Scientist: The target is a helix-turn-helix domain-containing protein from Escherichia: MKFVTVLLPEYNIEVCLPIKINLTVAEMVILELLLQGKDVSEIATYRQKSPKTISSQKLQLYKKLGIKNDILFWREVILRYNIMISCLPKANITNNIF

The starting antibody Fv, numbered sequentially along each chain, is: VH: QVQLQESGPGLVKPSETLSLTCTVSGFIISRYSFHWVRQAPGKGLEWLGVINNDGTTKYNTPFTSRLTISVDTSKNQFSLKLSSVTAADTAVYYCARERLNEFGHWGQGTLVTVSS VL: EIVLTQSPDFQSVTPKEKVTITCRASQSVDDSLHWYQQKPDQSPKLLIKHITIRESGIPSRFSGSGSGTDFTLTINSLEAEDAATYYCQQSDEYPWTFGQGTKLEIK

Co-folded model of the target and the binder:
């Protein structure tokens, strides 16, 4: 089992997504960036690849995760994959949205 | 707070076994892979090996007969044993936590000198 | 074993200048190429992961680029605190390997 961990500084939280399925490194990097809230265009700029390439990789990622579309992404991450959320010590967010 | 700290003897005699411990805190040790990396004085970084979260290990080729990496989850520790040391094993030894195939967290390093 | 060759081995640089460090792999490492900074008497610090992704807290003057076998770390407008040794590292296949290092000094 691998874990994808992302810091969301605007909320002072760290999120950790346990992954049991076999993802490629490229797919796991895209998942990390999606968890940060980046869209395909932003990911393409950040990875220095075409948006078409990123869209294809995201589609393959979604198929492996059983995620139908972007609208359902966070629902599946929260409900199916049991995302873990940790508050950062100094700025504990008592009104966590999860 | 994620923390890694190496500990062990700073001096080891030739032909003996170098033994180091990395004490970790701030995370669940069984969720991560841990590596040992060393650096001889004035030289570059050398990857020694890994222990994965499933307990499997992989060692760099020159060390396969001498190196053992193990974990003790009850103590939040993972360990390095390097047998039959020589002066060529004198280095700063680092433990590191892997995230997505990269080393985002490192210990401070501990110098081990192999000398008579 | 994948050999990573950095260039240059050493560079003395004036502050505010652009610095380029290259890393060439003996075979393709896909996206599994990372950059570390190491200051004297300190542990290595991750700068750039997966070729282009800046680690959290790393200044925007650091950037990475490249693909396949040829990779570049760029420091735009060098700062005095950037004096360090820089290493590339591949994680495409075991054994994982580091480049020999590039030492930057400030003139």
């Amino acid at each position: 089992m691998k874990f994808v961990t992302v810091l969301l500084p605007e909320y002072n939280i760290e999120v950790c997504l346990p992954i049991k399925i076999n993802l490629t490194v490229a797919e796991m990097v895209i998942l990390e960036l999606l968890l940060q809230g980046k869209d395909v265009s932003e990911i393409a700029t950040y990875r220095q690849k075409s948006p078409k390439t990123i869209s294809s990789q995201k589609l393959q990622l979604y198929k492996k995760l059983g995620i139908k579309n972007d609208i359902l992404f966070w629902r599946e991450v929260i409900l199916r994959y049991n995302i873990m959320i940790s508050c950062l010590p100094k700025a504990n967010i008592t009104n966590n949205i999860f | 707070q994620v923390q890694l700290q190496e500990s062990g003897p700073g001096l080891v005699k030739p032909s003996e076994t170098l033994s180091l411990t990395c004490t970790v805190s701030g995370f669940i040790i069984s969720r991560y892979s841990f590596h040992w990396v060393r650096q001889a004085p004035g030289k570059g970084l050398e990857w020694l090996g890994v222990i994965n979260n499933d307990g499997t290990t992989k060692y760099n080729t020159p060390f396969t007969s001498r190196l053992t990496i193990s974990v003790d989850t009850s103590k939040n520790q993972f360990s390095l044993k390097l047998s039959s040391v020589t002066a060529a094993d004198t280095a700063v030894y680092y433990c590191a936590r892997e995230r997505l195939n990269e080393f985002g967290h490192w210990g401070q390093g501990t110098l081990v000198t192999v000398s008579s | 074993e994948i050999v990573l060759t950095q260039s240059p081995d050493f560079q003395s640089v004036t502050p505010k200048e652009k610095v380029t460090i290259t890393c060439r792999a003996s075979q393709s490492v896909d996206d599994s190429l990372h950059w570390y900074q190491q200051k004297p008497d300190q542990s290595p610090k991750l700068l750039i992961k997966h070729i282009t992704i800046r680690e959290s807290g790393i200044p925007s003057r650091f950037s990475g680029s490249g693909s396949g076998t040829d990779f570049t770390l760029t420091i735009n407008s060098l700062e005095a605190e950037d004096a360090a040794t820089y290493y590339c590292q591949q994680s495409d296949e075991y054994p994982w390997t580091f480049g020999q290092g590039t030492k930057l000094e400030i003139k």

Colleague: All structures and binding changes here are computed predictions, not measurements.

Scientist: Does heavy R31E strengthen or weaken the complex?

Colleague: It is predicted to weaken it greatly. In CDR-H1, heavy Arg31 rests against target Phe3 and Met84. With glutamate there is no reliable pose, perhaps because a shorter, acidic side chain suits that greasy patch poorly.

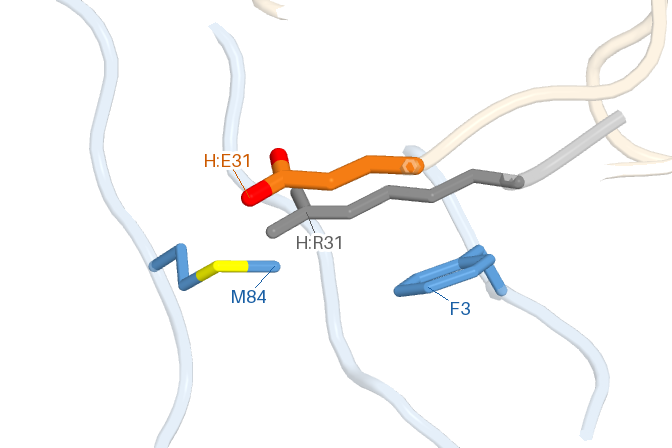
Heavy R31E beside target Phe3 and Met84, with the old side chain gray, the new orange and target residues blue. Only one of the repeated predictions is pictured each time, with dashes for its possible hydrogen bonds; the description keeps to bonds found in a majority of the models.

Scientist: If you tried heavy L100I, what would you anticipate?

Colleague: A predicted improvement, making it the running best. In CDR-H3, heavy Leu100 contacts target Met28 and Glu32. Isoleucine keeps both and adds Val29, so branching nearer the backbone seems to fit this helix better.

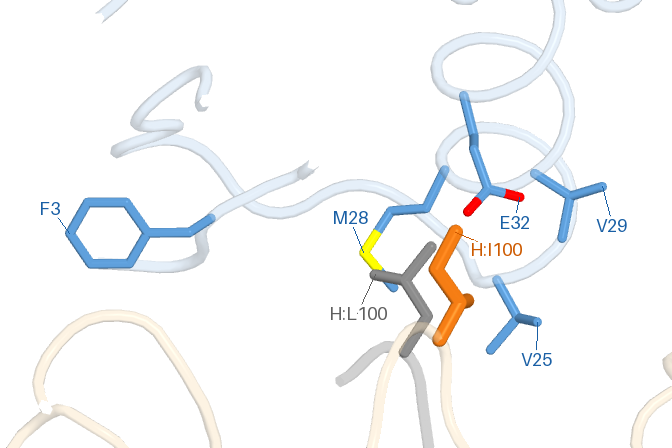
Heavy L100I with target Met28, Val29 and Glu32.

Scientist: Give a verdict on heavy N101W: tighter, looser or the same?

Colleague: Much looser, as modelled. Heavy Asn101 only grazes target Val25, and the mutant has no dependable placement. There may be no room for an indole ring.

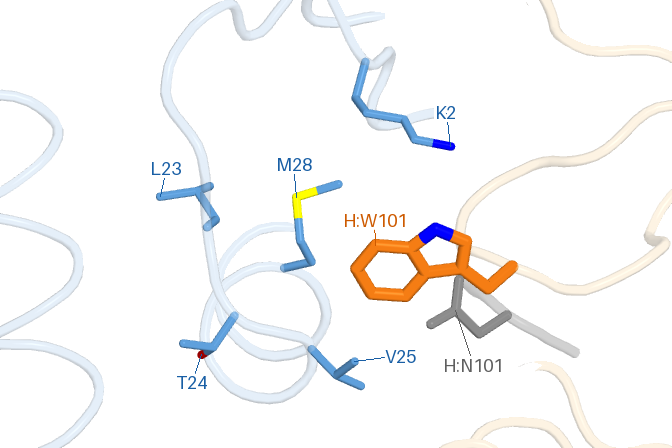
Heavy N101W with target Thr24, Val25 and Met28.

Scientist: Would heavy Y32R/N101S with light T52P help or hurt?

Colleague: Hurt badly, by prediction. Heavy Tyr32 and Asn101 merely brush the target, but light Thr52 in CDR-L2 hydrogen-bonds to target Tyr46's backbone and touches Gln48. Proline lacks that hydroxyl, though with the pose uncertain and the swaps combined, none can be singled out.

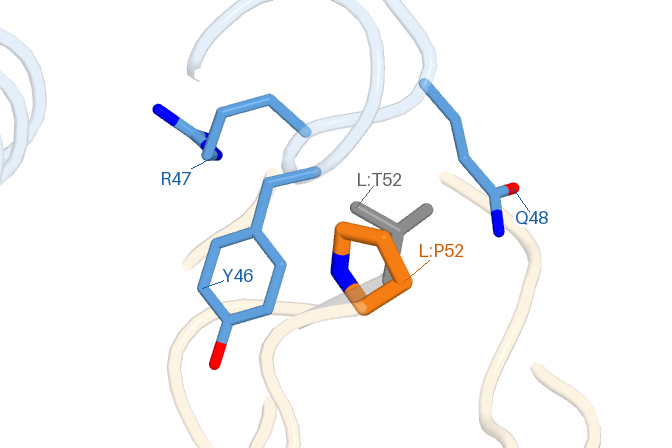
Light T52P with target Tyr46, Arg47 and Gln48.

Scientist: Does heavy Y32L/S33N/R99N strengthen or weaken the complex?

Colleague: It strengthens the modelled complex and becomes the running best. Heavy Arg99 hardly engages target Thr5 and Glu32, whereas asparagine hydrogen-bonds to both, including Thr5's backbone. Heavy Leu32 lies against target Phe3 and Thr5, heavy Asn33 makes no lasting contact, and heavy Phe27 gains target Val15, Cys16 and Met84. Smaller side chains at heavy 32 and 99 may let the loops settle against the target's strands, but the credit belongs to the set.

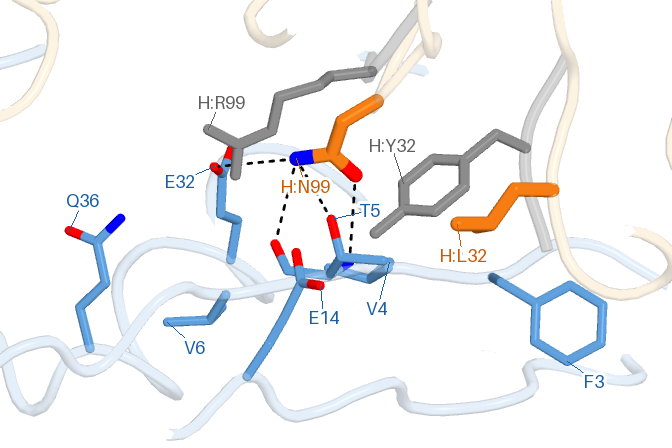
Heavy Y32L/R99N with target Phe3, Thr5 and Glu32.

Scientist: What would you anticipate from heavy F27W/H105M with light I53Y?

Colleague: A steep predicted decline. Heavy Trp27 retains phenylalanine's contacts and adds a hydrogen bond to target Glu14, which heavy 105 skims either way. Light Tyr53 keeps target Leu33 but loses Tyr46 and Arg47, and heavy Asn99 loses its bond to target Glu32. The larger rings may disturb the fit.

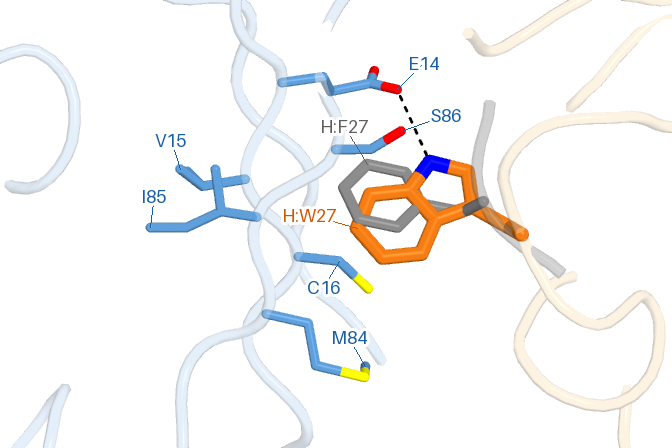
Heavy F27W with target Glu14, Cys16 and Met84.

Scientist: Your verdict on heavy I100R?

Colleague: Far looser in the prediction. Heavy Ile100 nestles among target Val4, Met28, Val29 and Glu32. Arginine yields no trustworthy pose, suggesting this largely nonpolar site rejects a long, charged chain despite the nearby acid.

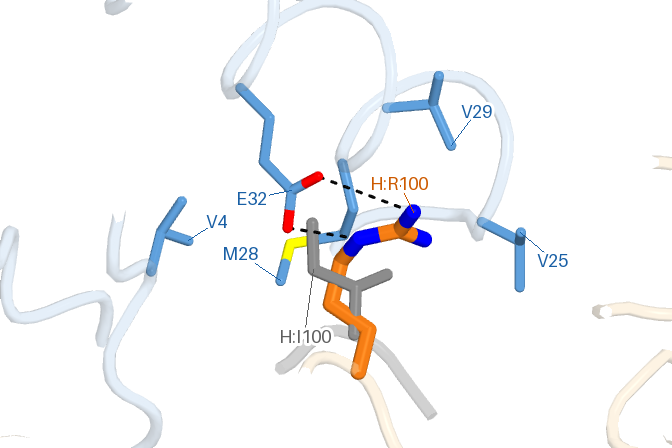
Heavy I100R with target Val4, Met28, Val29 and Glu32.

Scientist: Would heavy R31M with light D31E help or hurt?

Colleague: It is expected to help, and both swaps join the running best. Heavy Met31 keeps target Met84 and trades Phe3 for Cys16, plausible company for a nonpolar chain. In CDR-L1, light Glu31 preserves aspartate's salt bridge to target Arg47 and, being longer, also reaches target Lys49. Heavy Asn33 replaces heavy Asn53 against target Phe3, while heavy Leu32 leaves target Thr5. Either swap could drive the gain.

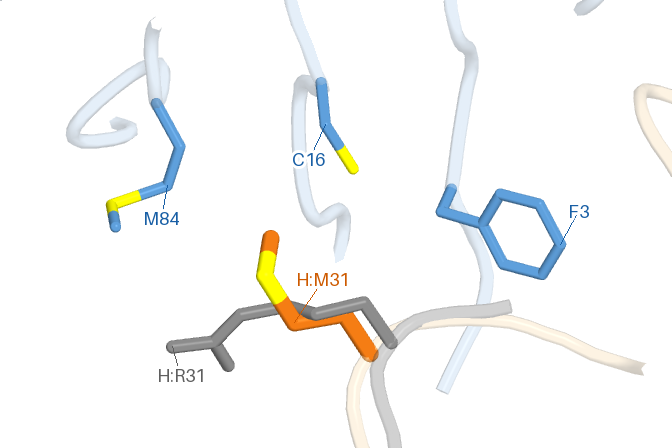
Heavy R31M with target Phe3, Cys16 and Met84.

Scientist: Does heavy F27E strengthen or weaken the complex?

Colleague: It sharply weakens predicted binding. Heavy Phe27 spreads across target Glu14, Val15, Cys16, Met84 and Ser86. Glutamate gives up that packing and sits near Glu14, where the negative charges probably repel.

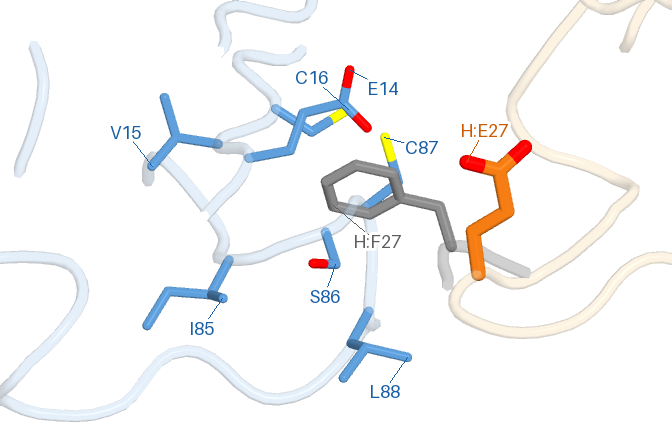
Heavy F27E with target Glu14, Val15 and Cys16.

Scientist: If you tried heavy L32Y/N33S/F103L, what would you expect?

Colleague: A computed decline. Heavy 32 and 33 both leave target Phe3, and heavy 103 has no stable contact either way. Heavy Tyr32 hydrogen-bonds to target Glu14 and Ser86, and heavy Ile28 pairs backbones with Ser86, but heavy Phe27 loses target Glu14, Val15 and Cys16. The new bonds apparently don't repay the lost packing.

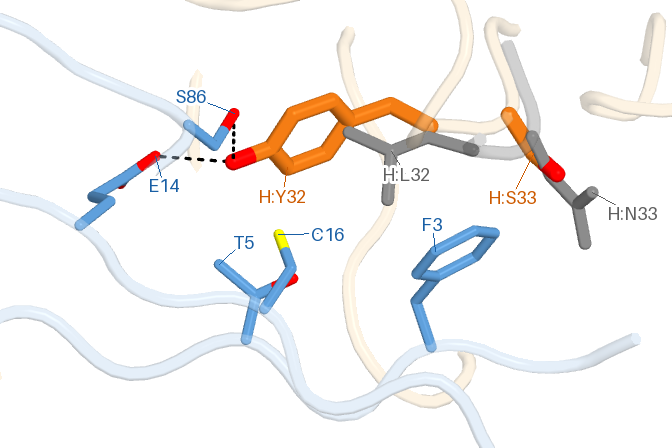
Heavy L32Y/N33S with target Phe3, Glu14 and Ser86.

Scientist: Heavy N99E: tighter, looser or the same?

Colleague: Looser, by prediction. Heavy Glu99 still hydrogen-bonds to target Thr5, but loses asparagine's bonds to that residue's backbone and to Glu32. It lacks the amide's donor and brings negative charge near target Glu14, both likely costs.

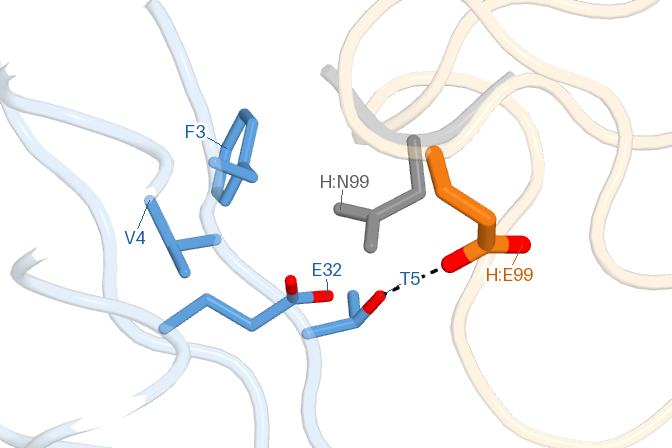
Heavy N99E with target Thr5 and Glu32.

Scientist: Would heavy M31R/I100S with light W96L help or hurt?

Colleague: Hurt considerably, as modelled. Heavy Ser100 exchanges isoleucine's hydrophobic contacts for a hydrogen bond to target Glu32. Heavy Arg31 returns to target Phe3 and Met84, heavy Phe27 and Leu32 shed contacts, and light 96 remains unengaged. Lost packing is a plausible cause, though no swap is isolated.

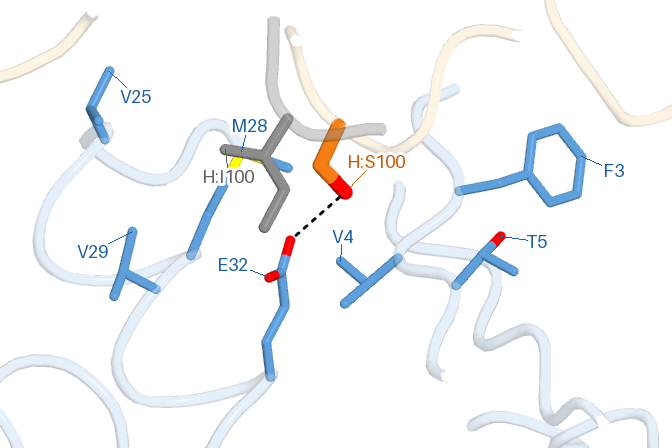
Heavy I100S with target Val4, Met28, Val29 and Glu32.

Scientist: Does heavy N99H strengthen or weaken the complex?

Colleague: The prediction is a much weaker complex. Histidine keeps the bonds to target Thr5 but only leans on Glu32. Heavy Phe27 loses target Val15 and Met84, and heavy Leu32 loses target Phe3, so the ring may nudge CDR-H1 away.

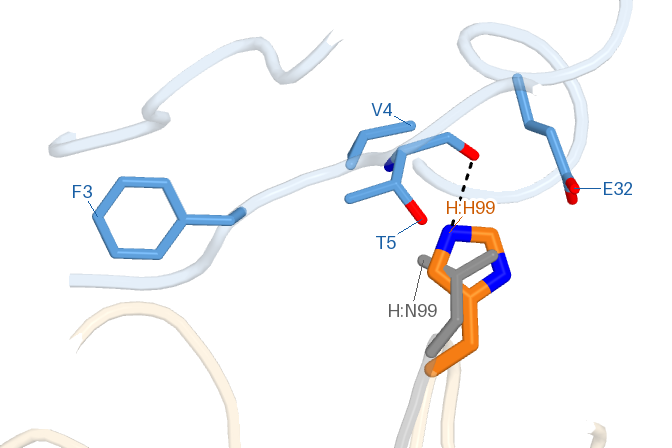
Heavy N99H with target Phe3, Thr5 and Glu32.

Scientist: What would you anticipate from light I53V?

Colleague: Essentially no predicted change, so the running best keeps isoleucine. Light Val53 holds target Tyr46 but releases Leu33 and Arg47, and heavy Asn99's bond to target Glu32 disappears. The contacts don't explain this tolerance, which cautions against blaming earlier declines on that bond alone.

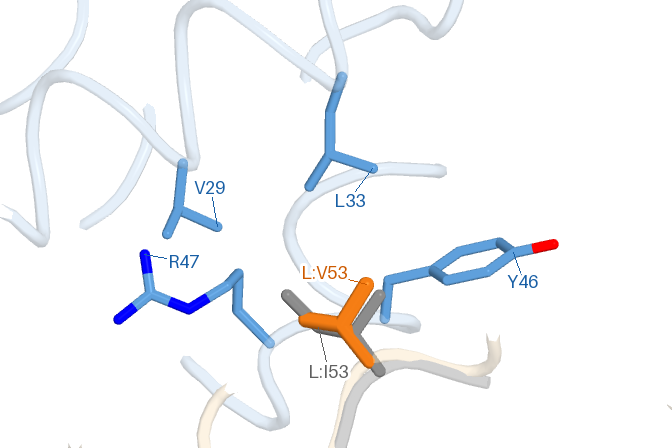
Light I53V with target Leu33, Tyr46 and Arg47.

Scientist: Your verdict on heavy L32I with light E31R/H50R?

Colleague: Much looser computed binding, with no settled pose. Beforehand, heavy Leu32 touches target Phe3, light His50 touches target Val29, and light Glu31 pairs with target Arg47 and Lys49. Reversing that charge probably causes repulsion, although the other swaps may contribute.

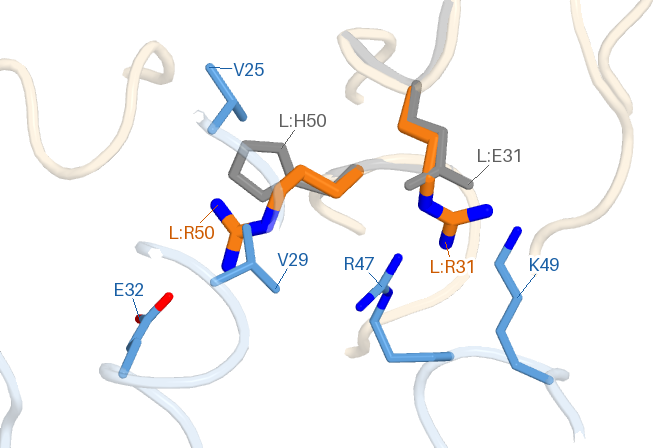
Light E31R/H50R laid onto the earlier design's pose, with target Val29, Arg47 and Lys49.

Scientist: Would heavy N53F help or hurt?

Colleague: It is predicted to hurt. In CDR-H2, heavy Asn53 hydrogen-bonds to target Met1's backbone. Phenylalanine cannot, and instead meets target Phe3, which heavy Asn33 loses. That seems a poor exchange.

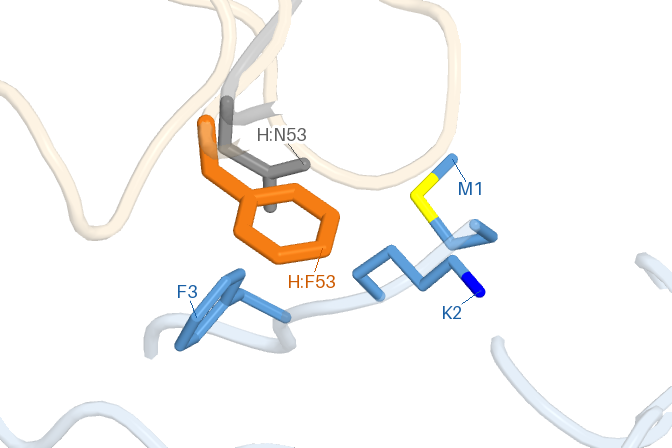
Heavy N53F with target Met1, Lys2 and Phe3.

Scientist: Which mutant ranks highest overall?

Colleague: Heavy R31M/Y32L/S33N/R99N/L100I with light D31E, which has a confidently modelled interface and is predicted to bind far better than the start: VH: QVQLQESGPGLVKPSETLSLTCTVSGFIISMLNFHWVRQAPGKGLEWLGVINNDGTTKYNTPFTSRLTISVDTSKNQFSLKLSSVTAADTAVYYCARENINEFGHWGQGTLVTVSS VL: EIVLTQSPDFQSVTPKEKVTITCRASQSVDESLHWYQQKPDQSPKLLIKHITIRESGIPSRFSGSGSGTDFTLTINSLEAEDAATYYCQQSDEYPWTFGQGTKLEIK

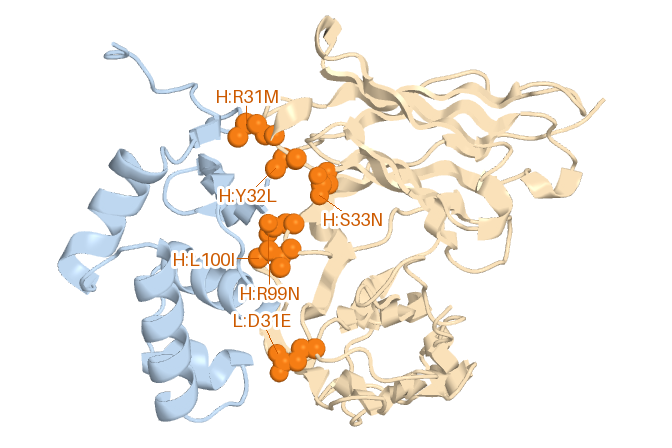
The whole final complex, target pale blue and binder pale orange, with side chains that differ from the start as orange spheres.

Scientist: What does this target want from a binder?

Colleague: The predictions favor nonpolar cover for its strands, from heavy Phe27, Met31 and Leu32, and branched heavy Ile100 against its helix. They favor compact amides at heavy 99 and 53, bonding to target Thr5 and Met1 respectively, and an acid at light 31 facing target Arg47 and Lys49. Support for heavy Met31, heavy Leu32 and light Glu31 comes from combined swaps. Light Lys49 pairs with target Glu32, light Thr52 bonds to the target backbone, and light 53 accepts isoleucine or valine.

They disfavor acids at heavy 27, 31 and 99, arginine at heavy 100, and the rings tried at heavy 53, 99 and 101. Above all, they favor preserving hydrophobic packing over trading it for extra hydrogen bonds.